Fitting a Minibinder to an Archaeal DHHA1 Domain-Containing Protein

A phenylalanine stands out on one strand of the target, a DHHA1 domain-containing protein from Archaea. A cysteine lies just along the same strand, and a neighbouring helix carries acidic side chains. An 86-residue minibinder is modelled against this site. Every structure and every effect described here is computed, and none has been confirmed by experiment.

Target sequence: MVRYLHPELPFICVNESEGILKVSARGTRELVSKGLDLSFALREAAGAVSGNGGGHNVASGASIPLGSTEEFLSIADRIIGEQLRKNASGKAK

Starting binder sequence: SKKIRMLIVVIAVKKDEVIVRFKPKDEDGERIYVKEYTLPKKNPEEVFEEIKSILEEILKEFLDEEDIEEILEILREVLEEAYKNN

Predicted structure:
């Protein structure tokens, strides 16, 4: 199921209500055309904290250990930022 | 004038309270600030209305009404799931 979030804004929500943290991430087709791949970002970030993640380019999830929220988010933010920066290949830096 | 590049929301439903953290990342230096709210644990609809009021106040400077409503719908689903497990 593809979900459209109007802003060009990746959205990550973490549910810390249980002994395993549940993560939901959403994007848009427009973001995917600009290089976003939430499945990759969540798989990599969750794996780095001994969790498990994946899903679709525009909608993905993860389960991560209690206490790993900030490390997971930092890694996911870095990966997503790199994804979107790479696709801006026509821009000089 | 500021733009949000990424929105992060952390929700924790506990025995007597619900804790909500908003962690927007803006474009001005990739600064992340944290606003945290501790709400009494009421039924999920009442807690959602408090979250909605907070989020609308924070995000109205950055997003239009339609974008905020879409974010709120996702948060409603996450909150309902969090309540089912507690």
């Amino acid at each position: 199921m593809v979900r459209y979030l109007h802003p060009e804004l990746p959205f990550i929500c973490v549910n810390e209500s249980e002994g395993i943290l549940k993560v939901s991430a959403r994007g848009t087709r427009e973001l995917v055309s600009k290089g976003l791949d939430l499945s990759f970002a969540l798989r990599e970030a969750a794996g780095a904290v001994s969790g498990n993640g994946g899903g679709h380019n525009v909608a993905s999830g993860a389960s991560i250990p209690l206490g790993s929220t900030e490390e997971f988010l930092s890694i996911a933010d870095r990966i997503i930022g790199e994804q979107l920066r790479k696709n801006a290949s026509g821009k000089a830096k | 004038s500021k733009k949000i590049r990424m929105l992060i929301v952390v929700i924790a439903v506990k025995k007597d309270e619900v804790i909500v953290r908003f962690k927007p990342k803006d474009e001005d230096g990739e600064r992340i600030y944290v606003k945290e709210y501790t709400l009494p644990k009421k039924n999920p609809e009442e807690v959602f209305e408090e979250i909605k009021s907070i989020l609308e106040e924070i995000l109205k400077e950055f997003l239009d009404e339609e974008d905020i409503e879409e974010i709120l719908e996702i948060l409603r689903e996450v909150l309902e799931e969090a309540y089912k497990n507690n």

The binder's first strand pairs with the target, with binder L7, V9 and I11 making backbone hydrogen bonds to target P10, I12, V14 and E16. The binder's second helix covers target F11 and C13. Binder R5 and K25 form salt bridges with target D77, while binder R21 and K23 pair with target E16 and E70, respectively. Each step makes one or more replacements in the best binder so far, called the parent sequence, and is judged against it.

Step 1 makes the replacement E77→D in the binder's second helix. The variant's predicted affinity for the target is about the same as that of the parent sequence. Neither the glutamate nor the shorter aspartate keeps a consistent contact with the target, and the charge is conserved, so the interface has little to respond to. The glutamate stays.

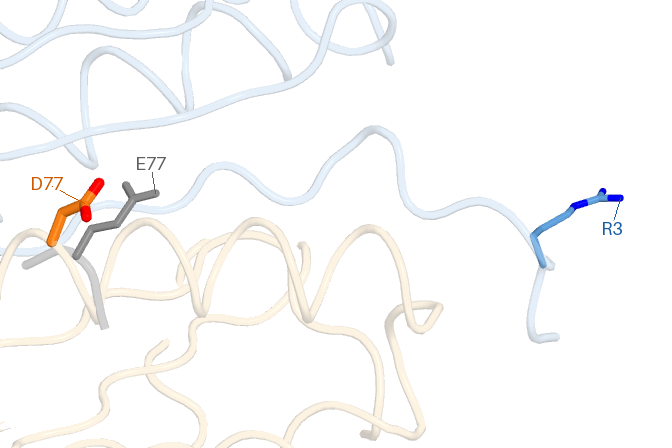
Binder E77→D near target R3, with the old side chain in gray, the new one in orange and the target in blue. Throughout, dashed lines are the polar contacts of just the one model drawn; some don't hold up in repeat predictions, and the text doesn't count them.

Step 2 combines M6→L in the first strand, D64→P in a loop and D67→K in the second helix. With these replacements, predicted binding improves. Binder L6 keeps the methionine's contacts with target P10 and D77 but meets target I12 in place of I80. Binder D67 lay against target H6 and P7, whereas K67 forms a salt bridge with target E8. Binder P64 only grazes target P7. The new charge pair and the altered nonpolar fit are both plausible contributors, though their effects cannot be separated. All three replacements are carried forward.

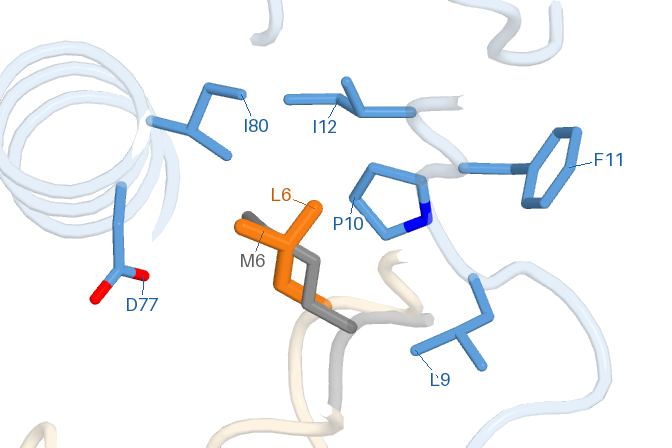
Binder M6→L among target P10, I12, D77 and I80.

Step 3 brings R5→F in the first strand, R31→K in a loop and I71→M in the second helix: modelled binding deteriorates. Binder F5 finds contacts with target H6, G81 and L84, but gives up the arginine's salt bridge and hydrogen bond to target D77. Binder K31 does not maintain the bridge that R31 makes to target E70. Binder M71 touches target L9 as well as F11, while binder L75 leaves target C13. The added packing probably fails to repay the lost charge pairs, and the parent sequence stands.

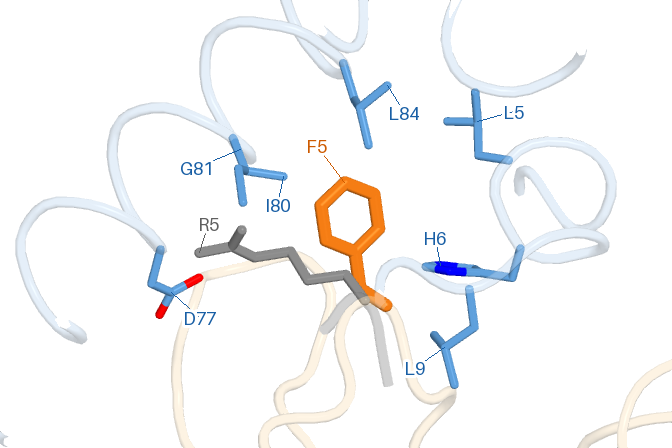
Binder R5→F with target H6, D77, G81 and L84.

Step 4, P64→D, restores the original loop residue. Computed affinity appears essentially unchanged. The binder's proline brushes target P7, and the aspartate makes an equally faint contact with target R3. This reversal suggests that the gain in step 2 owes more to binder L6, K67 or both than to the proline. P64 remains in the parent sequence.

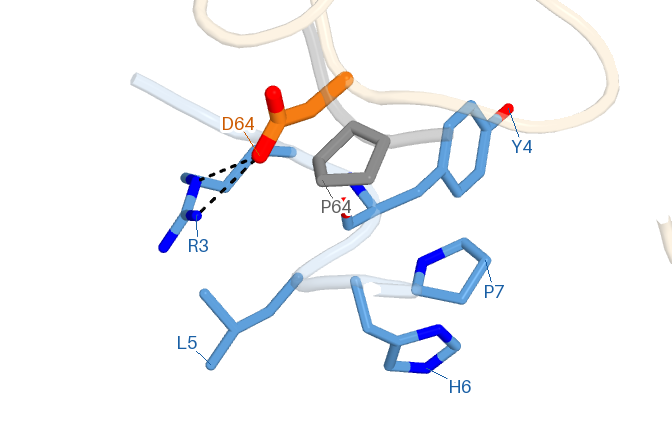
Binder P64→D beside the target segment from R3 to P7.

Step 5 joins L7→T in the first strand to R31→K in the loop and V78→I in the second helix. With this set, predicted binding weakens, and the binder shifts on the target. Binder L7 lay against target L9 and F11 and made backbone hydrogen bonds to target P10 and I12, but T7 retains only glancing contacts. Binder I78 reaches target F11, C13 and S24 through R26, where V78 met C13 and N15. Binder I8 and V9 also gain contacts, yet the salt bridges from binder positions 5 and 31 disappear. A small polar threonine may anchor the strand poorly, although the bulkier I78 could also drive the shift. None of these replacements is kept.

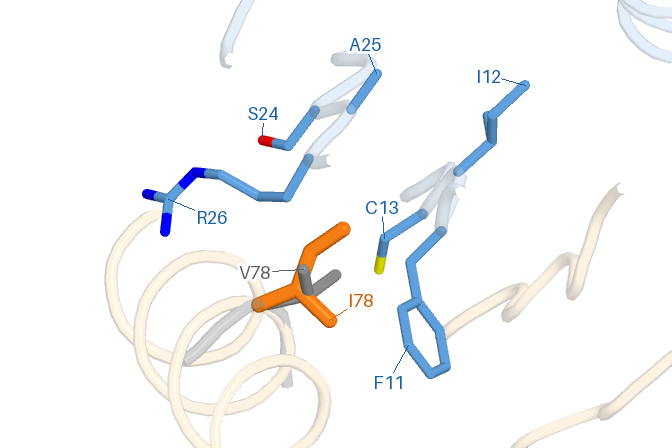
Binder V78→I near target F11, C13, S24 and R26, with the old binder laid onto the new pose.

Step 6 places I74→F and V78→N one turn apart in the second helix: modelled binding improves over the parent sequence. Binder F74 preserves the isoleucine's contacts with target F11 and R26 and extends to target C13 and S24. Binder N78 still rests against target C13, and exchanges the valine's contact with target N15 for a hydrogen bond to target S24. A broad ring beside a small amide seems to suit this partly nonpolar, partly polar surface, even though binder L75 loses target C13 and binder R5 loses its hydrogen bond to the backbone of target D77. The replacements are adopted together, and the credit belongs to the pair.

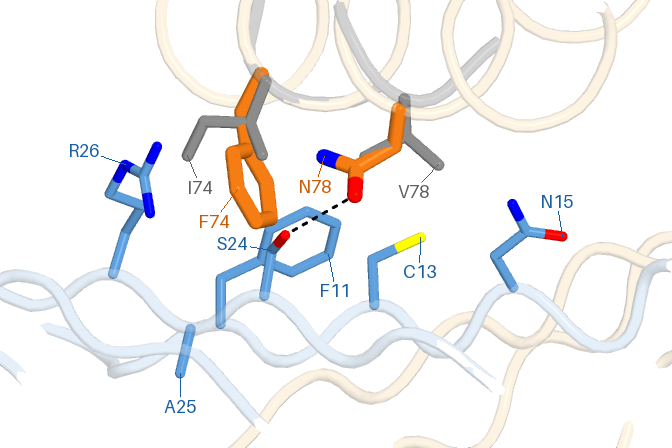
Binder I74→F and V78→N facing target F11, C13, N15, S24 and R26.

Step 7 reverses a charge in the binder's second helix with E70→R. The variant's expected affinity is much the same as that of the parent sequence. Neither side chain engages the target in a lasting way, which probably explains the tolerance. Binder R5 regains its hydrogen bond to the backbone of target D77 without evident benefit. The binder keeps E70.

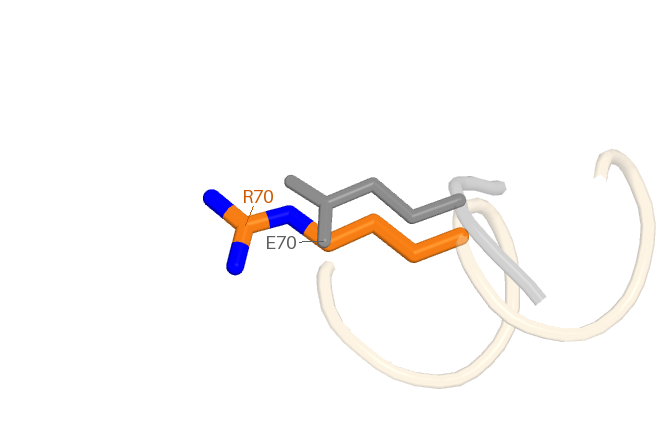
Binder E70→R, with no target residue close enough to be drawn.

Step 8 introduces L6→R in the first strand and K23→R in the second. With both arginines, predicted binding weakens sharply. Binder R23 preserves the lysine's salt bridge to target E70. Binder R6 gains a bridge to target D77 but loses the leucine's contact with target I12, and the bridges from binder R5 to target D77 and from binder K67 to target E8 vanish. New contacts from binder N78 and A82 to target N15 do not compensate. One reading is that R6 puts a charge in a largely nonpolar niche and competes with its neighbour for the same acid, but a cost from R23 cannot be excluded. Both are discarded.

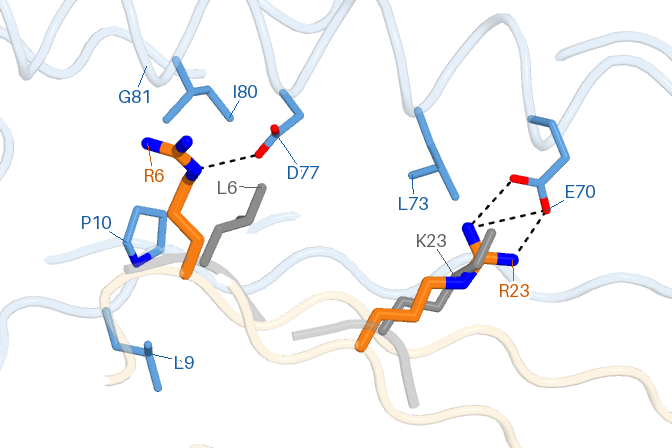
Binder L6→R and K23→R with target P10, E70, L73 and D77.

Step 9 makes a single replacement in the first strand, I11→H: computed binding falls below that of the parent sequence. The backbone hydrogen bonds to target V14 and E16 survive, but the histidine lies against target N15, whereas the isoleucine met target C13. Binder F74 also loses touch with that cysteine. The polar ring appears to be a poorer partner for the nonpolar cluster there, and I11 is retained.

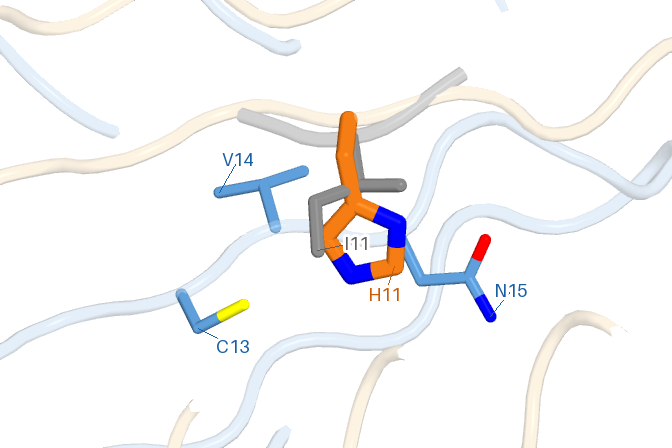
Binder I11→H alongside target C13, V14 and N15.

Step 10 pairs R5→L in the first strand with K23→M in the second. The variant's predicted affinity is far lower than that of the parent sequence. Binder L5 touches target L84 but cannot form a salt bridge with target D77, and binder M23 merely skims target L73 where the lysine paired with target E70. The bridge from binder R21 to target E16 goes as well. This acidic face seems to need opposing charges, for which nonpolar side chains are poor substitutes. The parent sequence is unchanged.

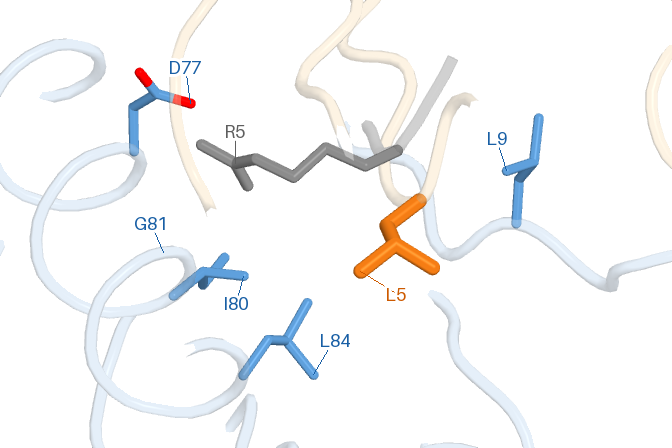
Binder R5→L near target D77, I80, G81 and L84.

Step 11 combines I11→V in the first strand, R21→H in the second strand and F74→Y in the second helix. With these, modelled binding weakens greatly. Binder V11 keeps the backbone pairing but no longer reaches target C13. Binder Y74 hydrogen-bonds to target S24 and stays against F11 and R26, yet it too leaves the cysteine. Binder H21 loses the arginine's salt bridge to target E16. Thinner packing and the missing charge pair may both matter, and the whole set is dropped.

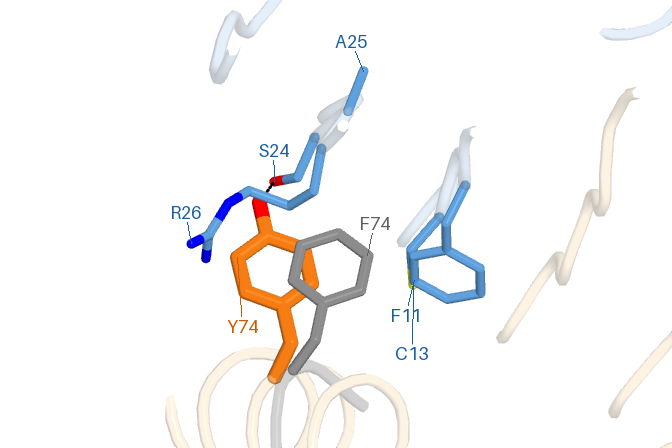
Binder F74→Y facing target F11, C13, S24 and R26.

Step 12 is E66→R in the second helix: predicted binding holds steady. Neither residue has a regular partner on the target. A backbone hydrogen bond appears from binder V13 to target S17, but brings no clear advantage, and the parent sequence stays as it is.

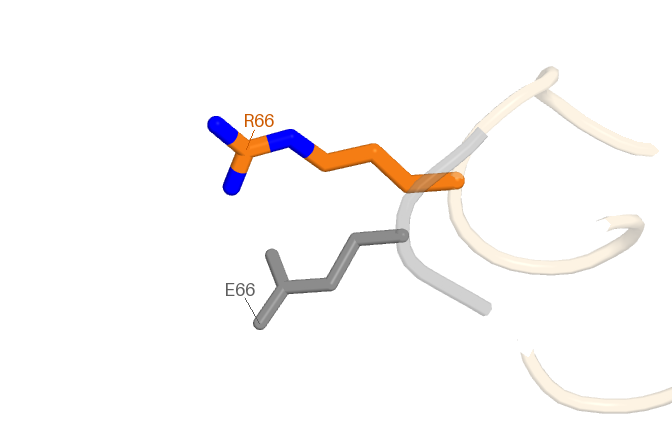
Binder E66→R, with no target residue near enough to be shown.

Step 13 returns to the first strand with I11→E. Computed affinity is lower than that of the parent sequence. Binder E11 keeps both the backbone pairing and the contact with target C13, and binder L75, N78 and A82 even gain contacts with target C13 or N15, so the contacts alone do not explain the decline. Taken with the histidine in step 9, the result suggests that this position prefers a nonpolar side chain, perhaps because shielding a polar group from water is costly. I11 stays.

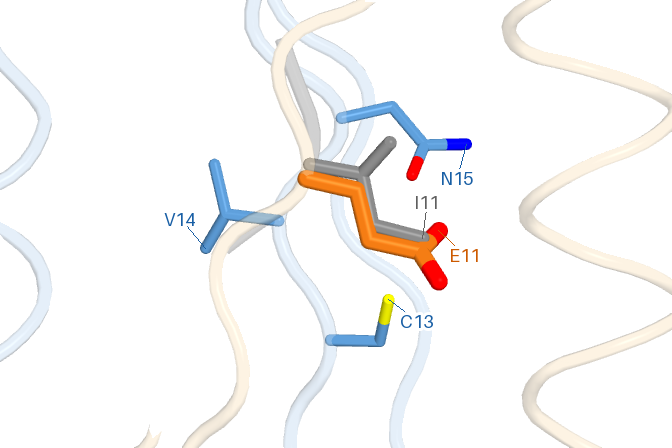
Binder I11→E alongside target C13, V14 and N15.

Step 14 lengthens a side chain in the first strand by the replacement V9→I. With it, predicted binding improves. Binder I9 maintains the backbone hydrogen bonds to target I12 and V14 and now reaches target C13. Elsewhere, binder V13 hydrogen-bonds to target S17, and binder E70 settles against target F11. Isoleucine shares valine's strand-favoring branched shape, and its extra carbon plausibly fills space beside the cysteine. I9 enters the parent sequence.

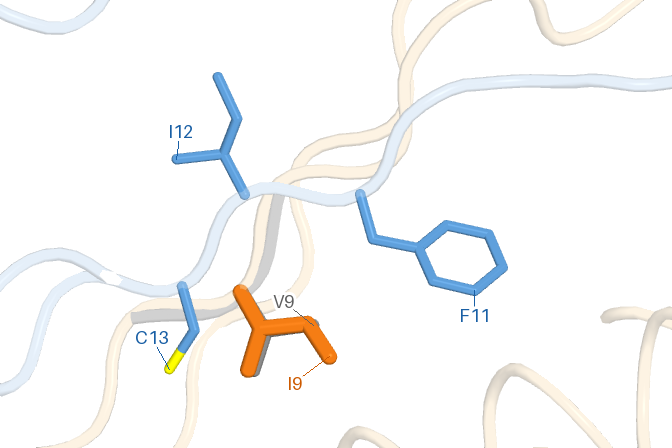
Binder V9→I next to target F11, I12 and C13.

Step 15 reverses a charge in the first strand with R5→D: modelled binding deteriorates. The salt bridge to target D77 is lost, binder D5 only brushes target L9 and P10, and binder E70 withdraws from target F11. Here position 5 changes alone, which supports the inference from the phenylalanine and leucine variants that its positive charge is useful. The arginine is kept.

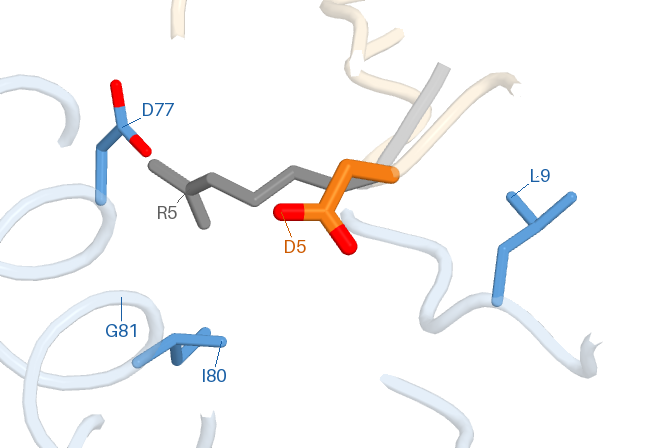
Binder R5→D with target L9, D77, I80 and G81.

Step 16 applies E66→R in the second helix again, now in a parent sequence containing I9. The variant's predicted affinity is higher. Neither side chain holds a persistent contact with the target, so the contacts explain neither the gain nor its absence in step 12. A longer-range electrostatic effect is possible, as is variation between predictions. R66 is carried forward.

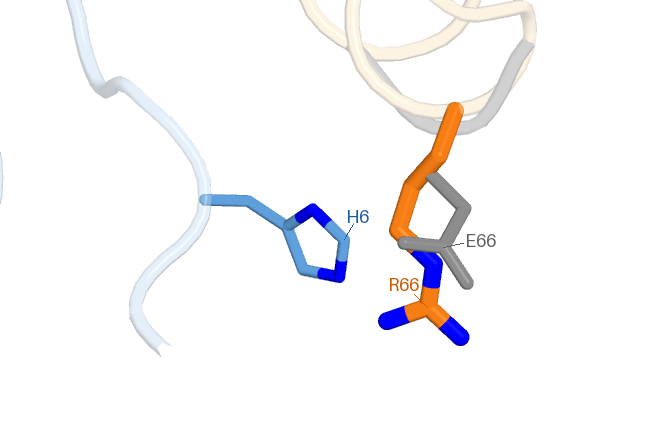
Binder E66→R in the vicinity of target H6.

The resulting binder is the best of the series, and it is predicted to bind far better than the starting design. It carries M6→L, V9→I, D64→P, E66→R, D67→K, I74→F and V78→N.

Final binder sequence: SKKIRLLIIVIAVKKDEVIVRFKPKDEDGERIYVKEYTLPKKNPEEVFEEIKSILEEILKEFLPERKIEEILEFLRENLEEAYKNN

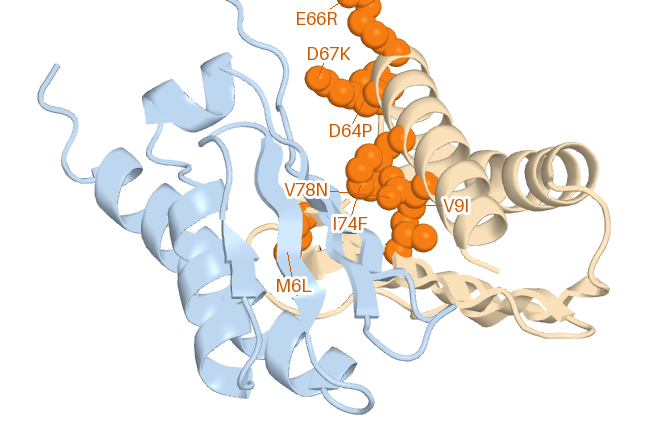
The final complex, with the target in pale blue, the binder in pale orange and the side chains that differ from the start as orange spheres.

Against this target, the predictions favor a binder strand whose positions 7, 9 and 11 pair with the target backbone from P10 to E16. Its side chains are best kept nonpolar, with leucine at binder positions 6 and 7 and isoleucine at 9 and 11, where they meet target C13. On the binder's second helix, the favored combination is phenylalanine at 74, covering target F11 and C13, with asparagine at 78, hydrogen-bonding to target S24.

Around this core, the predictions favor positive charges opposite the target's acids: binder R5 toward target D77, binder R21 and K23 toward target E16 and E70, and binder K67 toward target E8. Of these, only R5 is tested in isolation. Binder R66 is favored in the final background, though it has no evident partner. The predictions disfavor polar or charged side chains at binder position 11 and, on the less direct evidence of combined replacements, at 6 and 7. They also disfavor variants that uncover target C13 or trade the surrounding salt bridges for nonpolar contacts.